Designing a minibinder against a bacterial MaoC-like domain-containing protein

Target sequence: MSLTAPVYLEDLALGMEFRSAEHALDEAQIVSFARQFDPQPFHLDAEAAKGTFFQGLAASGWHTAAITMRLLVDSLVFSQGIIGAGGQIDWPRATRPGDVLHVLSKIIDIQLSRSKADRGMVVVESHTLNQNNEVCQRLIAKLIAFRRPEV

Starting binder sequence: SRLEEFLSKFPKEEQEEMKKVFMEMIEYIAKNSGKSEEELYKKLADLVKENAKDPFDFVQVMFRFMKEHGLEYLTLEQIREMNRLLIRIANQ

Predicted complex (target, then binder):
Amino acid sequence: MSLTAPVYLEDLALGMEFRSAEHALDEAQIVSFARQFDPQPFHLDAEAAKGTFFQGLAASGWHTAAITMRLLVDSLVFSQGIIGAGGQIDWPRATRPGDVLHVLSKIIDIQLSRSKADRGMVVVESHTLNQNNEVCQRLIAKLIAFRRPEV
Amino acid sequence: SRLEEFLSKFPKEEQEEMKKVFMEMIEYIAKNSGKSEEELYKKLADLVKENAKDPFDFVQVMFRFMKEHGLEYLTLEQIREMNRLLIRIANQ
Repeated sequence: MSLTAPVYLEDLALGMEFRSAEHALDEAQIVSFARQFDPQPFHLDAEAAKGTFFQGLAASGWHTAAITMRLLVDSLVFSQGIIGAGGQIDWPRATRPGDVLHVLSKIIDIQLSRSKADRGMVVVESHTLNQNNEVCQRLIAKLIAFRRPEV
Repeated sequence: SRLEEFLSKFPKEEQEEMKKVFMEMIEYIAKNSGKSEEELYKKLADLVKENAKDPFDFVQVMFRFMKEHGLEYLTLEQIREMNRLLIRIANQ
């Protein structure tokens, strides 16, 4: 679900799902990110990557996470932004040049706070999928959601 | 009843709100699952009596019951309606 207005805690429900836009990944992006943040041979050069664990050029897992975050900003439009309080991340499949990624997210828990009544913790499970609907990243994130201001 | 005993501790307005969401939870689950309203009522009322001291605790019990016993029997709109009611109760 993509909303045109900010989402508040009261707007959320267990089992609610969100779908992001798509991101087309190419070799130039992969190399550019790796040069800055993860400069390993299998993320920098297709020929060097052939003899490695990845057996070909692959994006850094952290690059897949950055793309996921970019896609979540537009699909989880929380009123105060996406504010993470922790989580778990797995990379069951590499992402590669030519992949087209999108994110499916599901609310799996809502935890209210006795001490901070203006907010709650929302646990969101996000799967980043390629063009074949194969899971390339699984993210379980604890996100802060705020109540609507009283009028 | 066990629910009324718990509710009697609170202002009338809060009692009515808590009873409303409690009964809606039971009615929606029973209707959609075919389970006994009476048995669902007793189970949830016992959980409230055993685990809740105030409206915030009551809301936590209701969320837990919904997660453990109700999600597959509730529509998204029913969950959203109850979510709004429960959050309001927790913040009174």

All structures and binding outcomes described here come from computation, and none has been measured.

Trial 1. The substitution N83V replaces Asn83, in helix 5 of the binder, which hydrogen bonds to the backbone of target Leu12. The change is expected to hurt, and the starting design remains the parent sequence. The variant cannot be placed on the target with confidence, so its contacts are unknown. A valine side chain cannot form hydrogen bonds, which makes the loss of the amide a plausible cause.

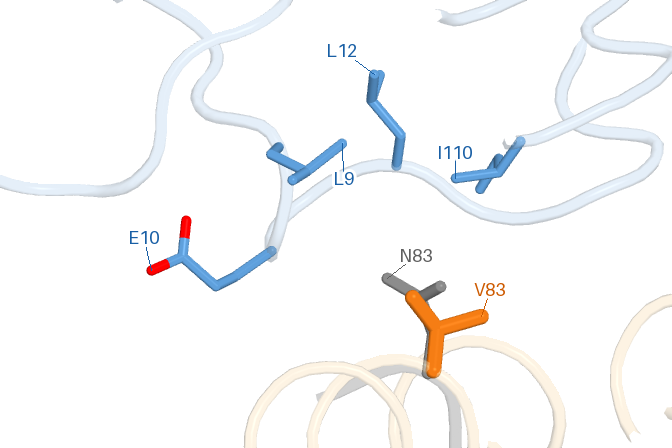
N83V, with the old side chain in gray, the new one in orange, and target Leu9, Glu10, Leu12 and Ile110 in blue. Dashes in these pictures mark polar contacts in a single prediction; only those that persist from model to model count as bonds in the text.

Trial 2. Binder Phe63, in helix 4, rests against target Leu112, and F63Y adds a hydroxyl to its ring. This is expected to help greatly, and Tyr63 enters the parent sequence. The tyrosine keeps the Leu112 contact and also reaches target Ile110. The gain probably comes from a slightly longer aromatic side chain covering more of this hydrophobic patch.

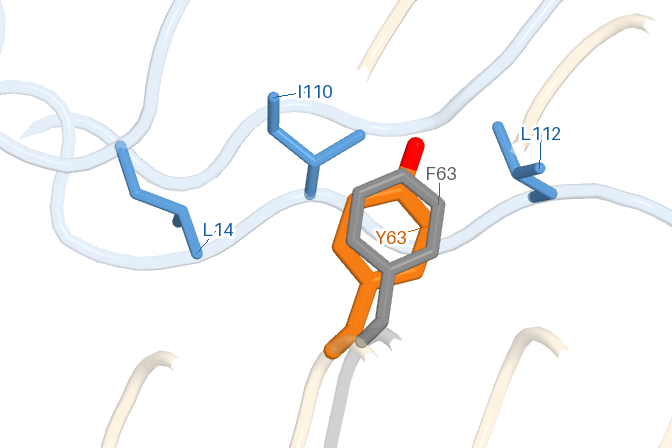
F63Y beside target Leu14, Ile110 and Leu112.

Trial 3. R80K exchanges one positive side chain for another in helix 5, where binder Arg80 lies against target Asp11 and hydrogen bonds to its backbone. Predicted binding is about the same, so the parent sequence keeps arginine. Lysine leaves Asp11 and touches target Met16 instead. Either the Asp11 interaction is worth little, or the new contact makes up for it.

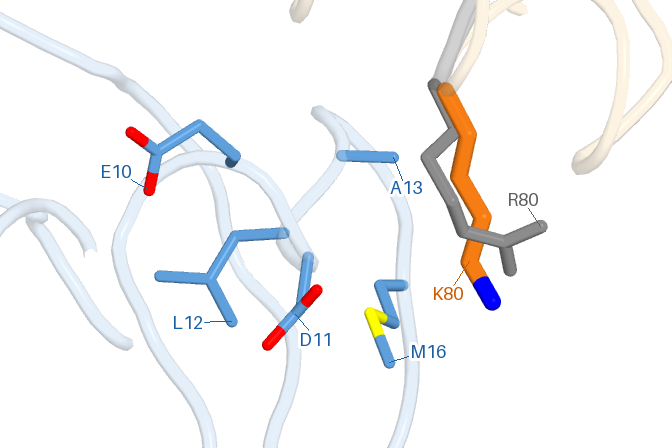
R80K with target Glu10, Asp11, Leu12, Ala13 and Met16.

Trial 4. In helix 5, binder Ile79 touches target Ala13 and Leu14, and I79Y puts an aromatic ring in its place. The substitution is expected to hurt badly and is dropped. No reliable bound arrangement emerges. One possibility is that a broad, rigid ring cannot settle against this stretch of target loop.

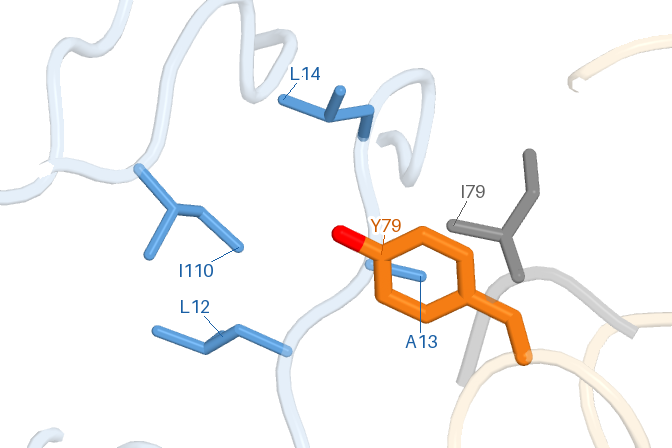
I79Y near target Leu12, Ala13, Leu14 and Ile110.

Trial 5. D57E lengthens binder Asp57, a helix 4 residue that forms a salt bridge with target Arg114. The longer acid is expected to help, and Glu57 is carried forward with Tyr63. Glutamate pairs with the same arginine, so the contacts alone do not explain the gain. Its extra methylene may let the charges meet with less strain.

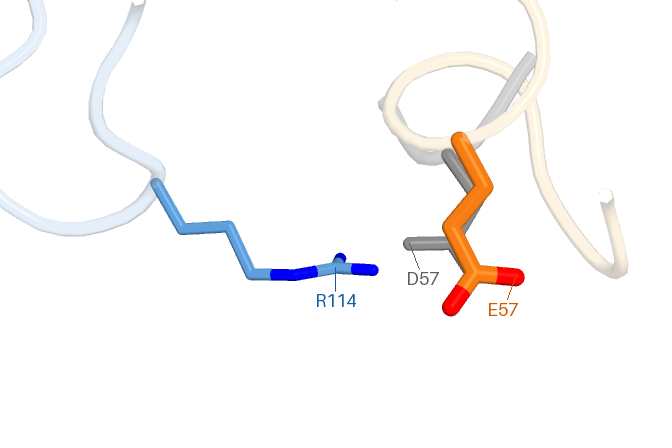
D57E and target Arg114.

Trial 6. N83T places threonine at binder position 83, where the asparagine of the current parent sequence hydrogen bonds to the backbone of target Leu9 and Leu12. It is expected to hurt severely, and Asn83 stays. The modelled complex is too uncertain to show new contacts. Threonine is polar, but like valine it is short and branched near the main chain, which suggests that this site needs the reach and geometry of the asparagine amide.

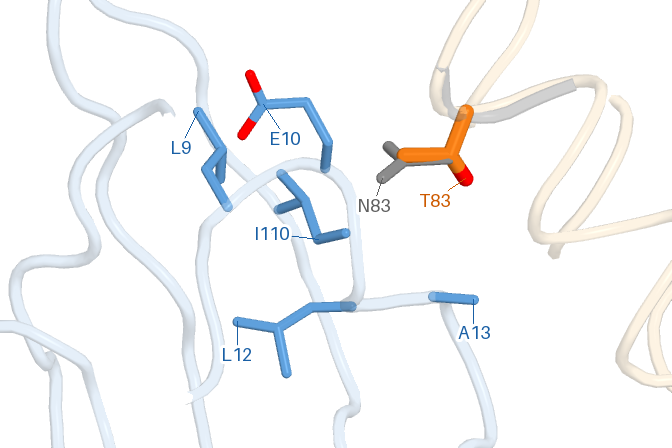
N83T among target Leu9, Glu10, Leu12, Ala13 and Ile110.

Trial 7. With I79R, a long, charged side chain replaces binder Ile79 next to target Ala13 and Leu14. The substitution is expected to help a great deal, and Arg79 joins Tyr63 and Glu57 in the parent sequence. Arginine donates a hydrogen bond to the backbone of Leu14. Tyrosine and arginine are both large, so size alone cannot account for their opposite effects. More likely, the flexible arginine can bend to present a donor to the backbone where a stiff ring cannot.

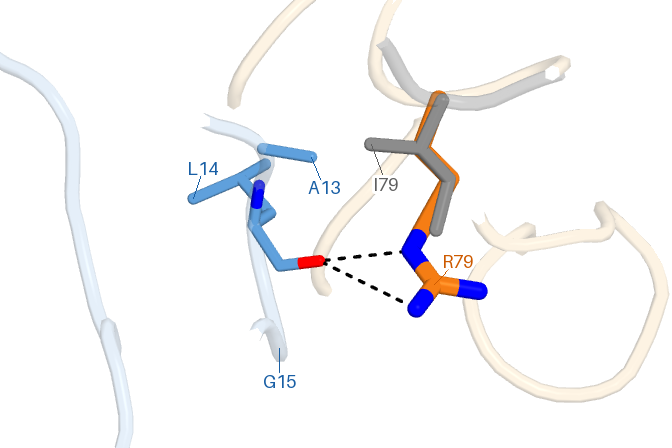
I79R alongside target Ala13, Leu14 and Gly15.

Trial 8. Binder Met18 sits in helix 2 and has no lasting contact with the target. Changing it to arginine, M18R, is expected to hurt, so methionine is retained. The arginine also makes no consistent contact, and the interface offers no explanation. A charge here might disturb the packing of the binder's own helices.

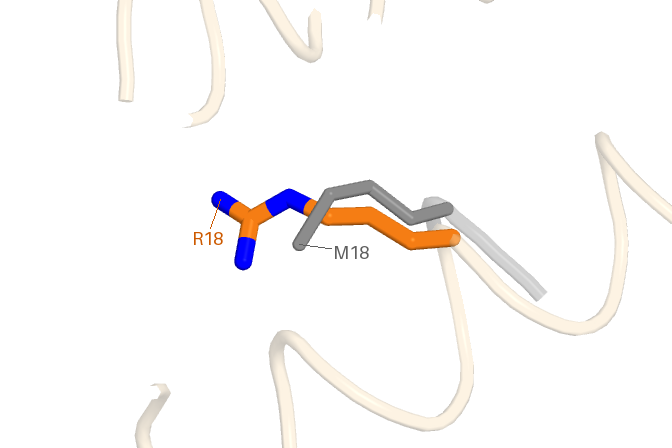
M18R, with no target residue near enough to be drawn.

Trial 9. F56H puts a smaller, more polar ring in helix 4, where binder Phe56 lies along target Leu112, Ser113 and Arg114. Little change in binding is expected, and the parent sequence keeps phenylalanine. Histidine still touches Arg114 and now hydrogen bonds to the backbone of Leu112. That bond may roughly repay the packing that is lost.

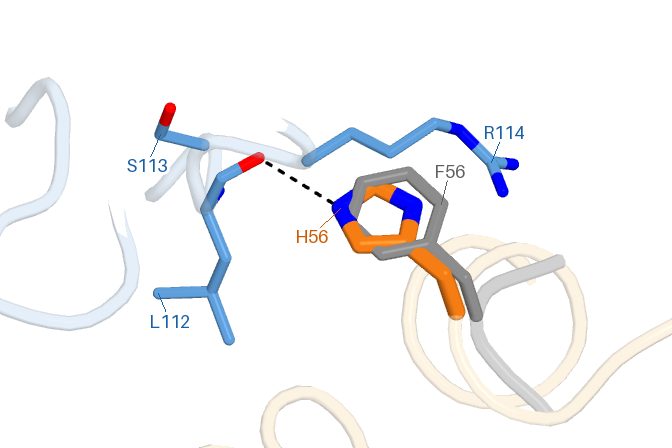
F56H against target Leu112, Ser113 and Arg114.

Trial 10. Asp54, in a binder loop, forms a salt bridge with target Arg114, and D54G removes its side chain. The expected effect is about neutral, and the substitution is not adopted. Glycine has no persistent contact with the target. The lost salt bridge therefore seems dispensable, perhaps because binder Glu57 already supplies a partner for Arg114.

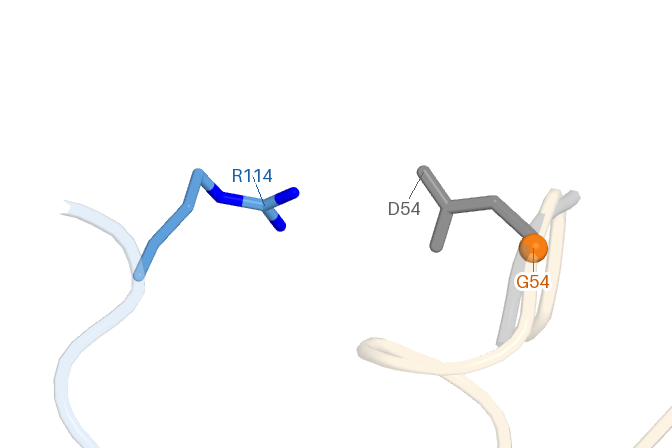
D54G and target Arg114.

Trial 11. Y63I trades a ring for a branched aliphatic group at binder Tyr63, which in the present parent sequence touches target Leu14, Ile110 and Leu112. This is expected to hurt, so tyrosine remains. Isoleucine reaches only Leu112, as the original phenylalanine did. Taken together, the variants suggest that hydrophobic character is not enough, and that the side chain does best when it spans the patch.

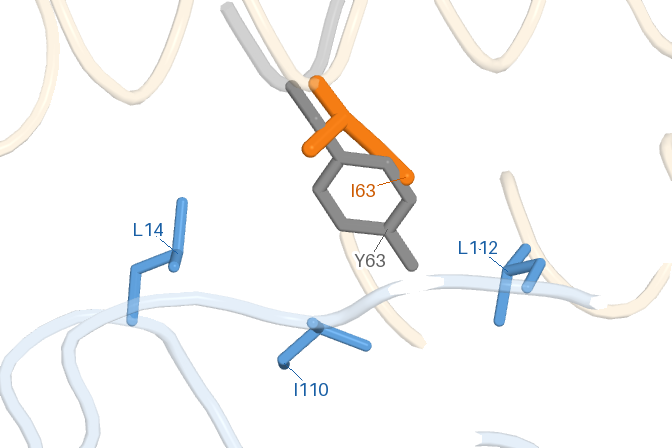
Y63I with target Leu14, Ile110 and Leu112.

Trial 12. Binder Arg84, in helix 5, leans on target Glu10, and R84K shortens it while keeping the charge. Lysine is expected neither to help nor to hurt appreciably, and the parent sequence is unchanged. The new residue touches Glu10 too, so this contact apparently does not depend on the guanidinium group of arginine.

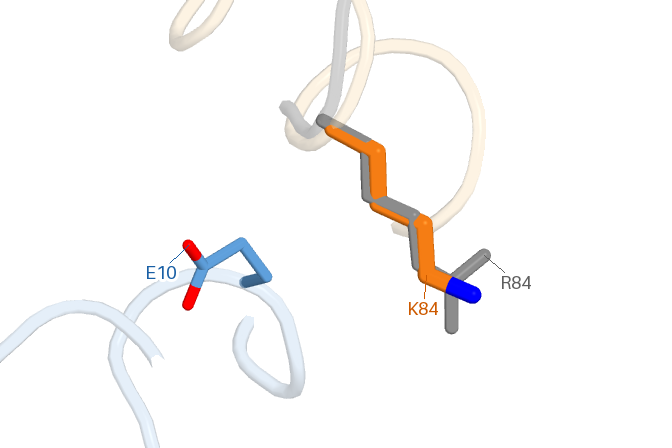
R84K next to target Glu10.

Trial 13. R80Y introduces an aromatic ring at binder Arg80, which contacts target Asp11 and bonds to its backbone. The ring is expected to hurt and is not kept. Tyrosine spreads over target Asp11, Leu12, Ala13 and Met16, but loses the hydrogen bond. Lysine also loses that bond without a clear penalty, so the likelier cause is the loss of positive charge or flexibility near the acidic Glu10 and Asp11 of the target. Touching more residues does not by itself improve a design.

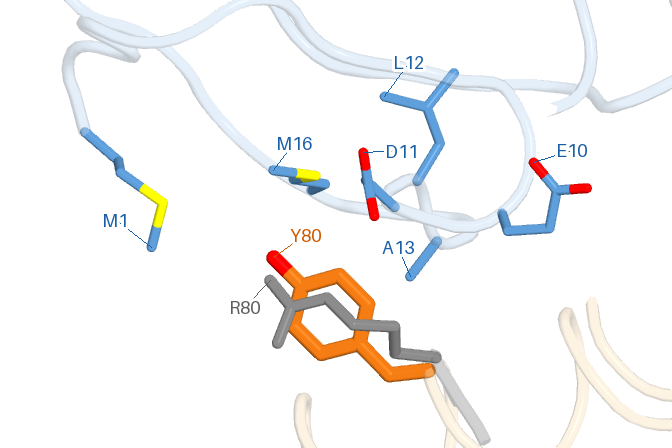
R80Y near target Glu10, Asp11, Leu12, Ala13 and Met16.

Trial 14. In a binder loop, Leu71 makes a hydrophobic contact with target Leu14, and L71Q swaps it for a polar amide. Glutamine is expected to hurt, leaving leucine in the parent sequence. It still touches Leu14 and adds a hydrogen bond to the backbone of target Gly15. That bond probably fails to cover the cost of removing water from the amide and giving up a leucine-to-leucine contact.

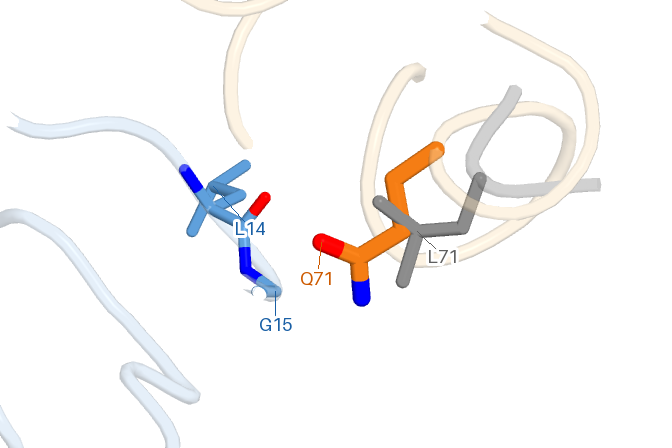
L71Q beside target Leu14 and Gly15.

Trial 15. R80K is tried again, now in a parent sequence that has gained Glu57 and Arg79, with binder Arg80 still touching target Asp11 and bonding to its backbone. Essentially no change in binding is expected, and arginine stays. Lysine again shifts to target Met16. The neighboring Arg79 thus appears not to alter the tolerance of position 80 for either basic residue.

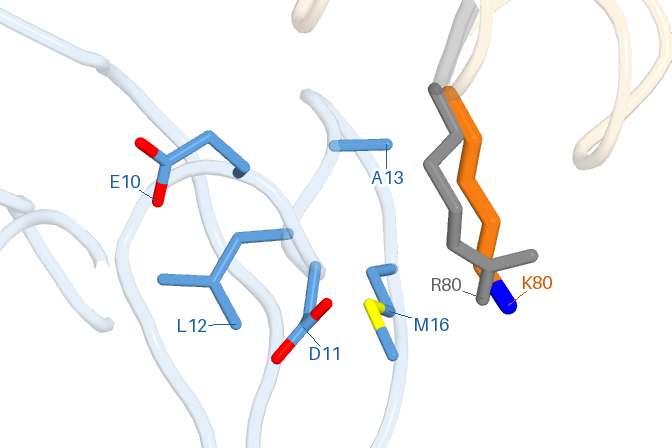
R80K shown with target Glu10, Asp11, Leu12, Ala13 and Met16.

The best design overall carries D57E, F63Y and I79R. It is predicted to bind far better than the starting design, and its interface is modelled with confidence.

Final binder sequence: SRLEEFLSKFPKEEQEEMKKVFMEMIEYIAKNSGKSEEELYKKLADLVKENAKDPFEFVQVMYRFMKEHGLEYLTLEQRREMNRLLIRIANQ

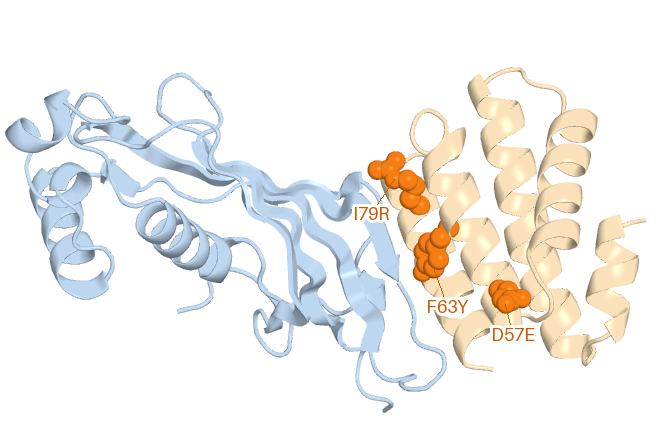
The whole final complex, with the target in pale blue, the binder in pale orange, and the side chains from D57E, F63Y and I79R as orange spheres.

The predictions favor a binder whose helices 4 and 5 combine hydrophobic cover with hydrogen bonds to the target's exposed backbone. Binder position 63 does best with tyrosine spanning target Leu14, Ile110 and Leu112, supported by a nonpolar Leu71 against Leu14. For the backbone bonds, the favored binder residues are Asn83, facing target Leu9 and Leu12, and a long, flexible Arg79, facing target Leu14. Glutamate at binder position 57 is preferred over aspartate as a partner for target Arg114.

Other binder positions allow some freedom: 80 and 84 accept arginine or lysine, 56 accepts phenylalanine or histidine, and 54 can lose its acid when Glu57 is present. The predictions disfavor short branched residues at 83, tyrosine at 79 or 80, isoleucine at 63, glutamine at 71 and, away from the interface, arginine at 18.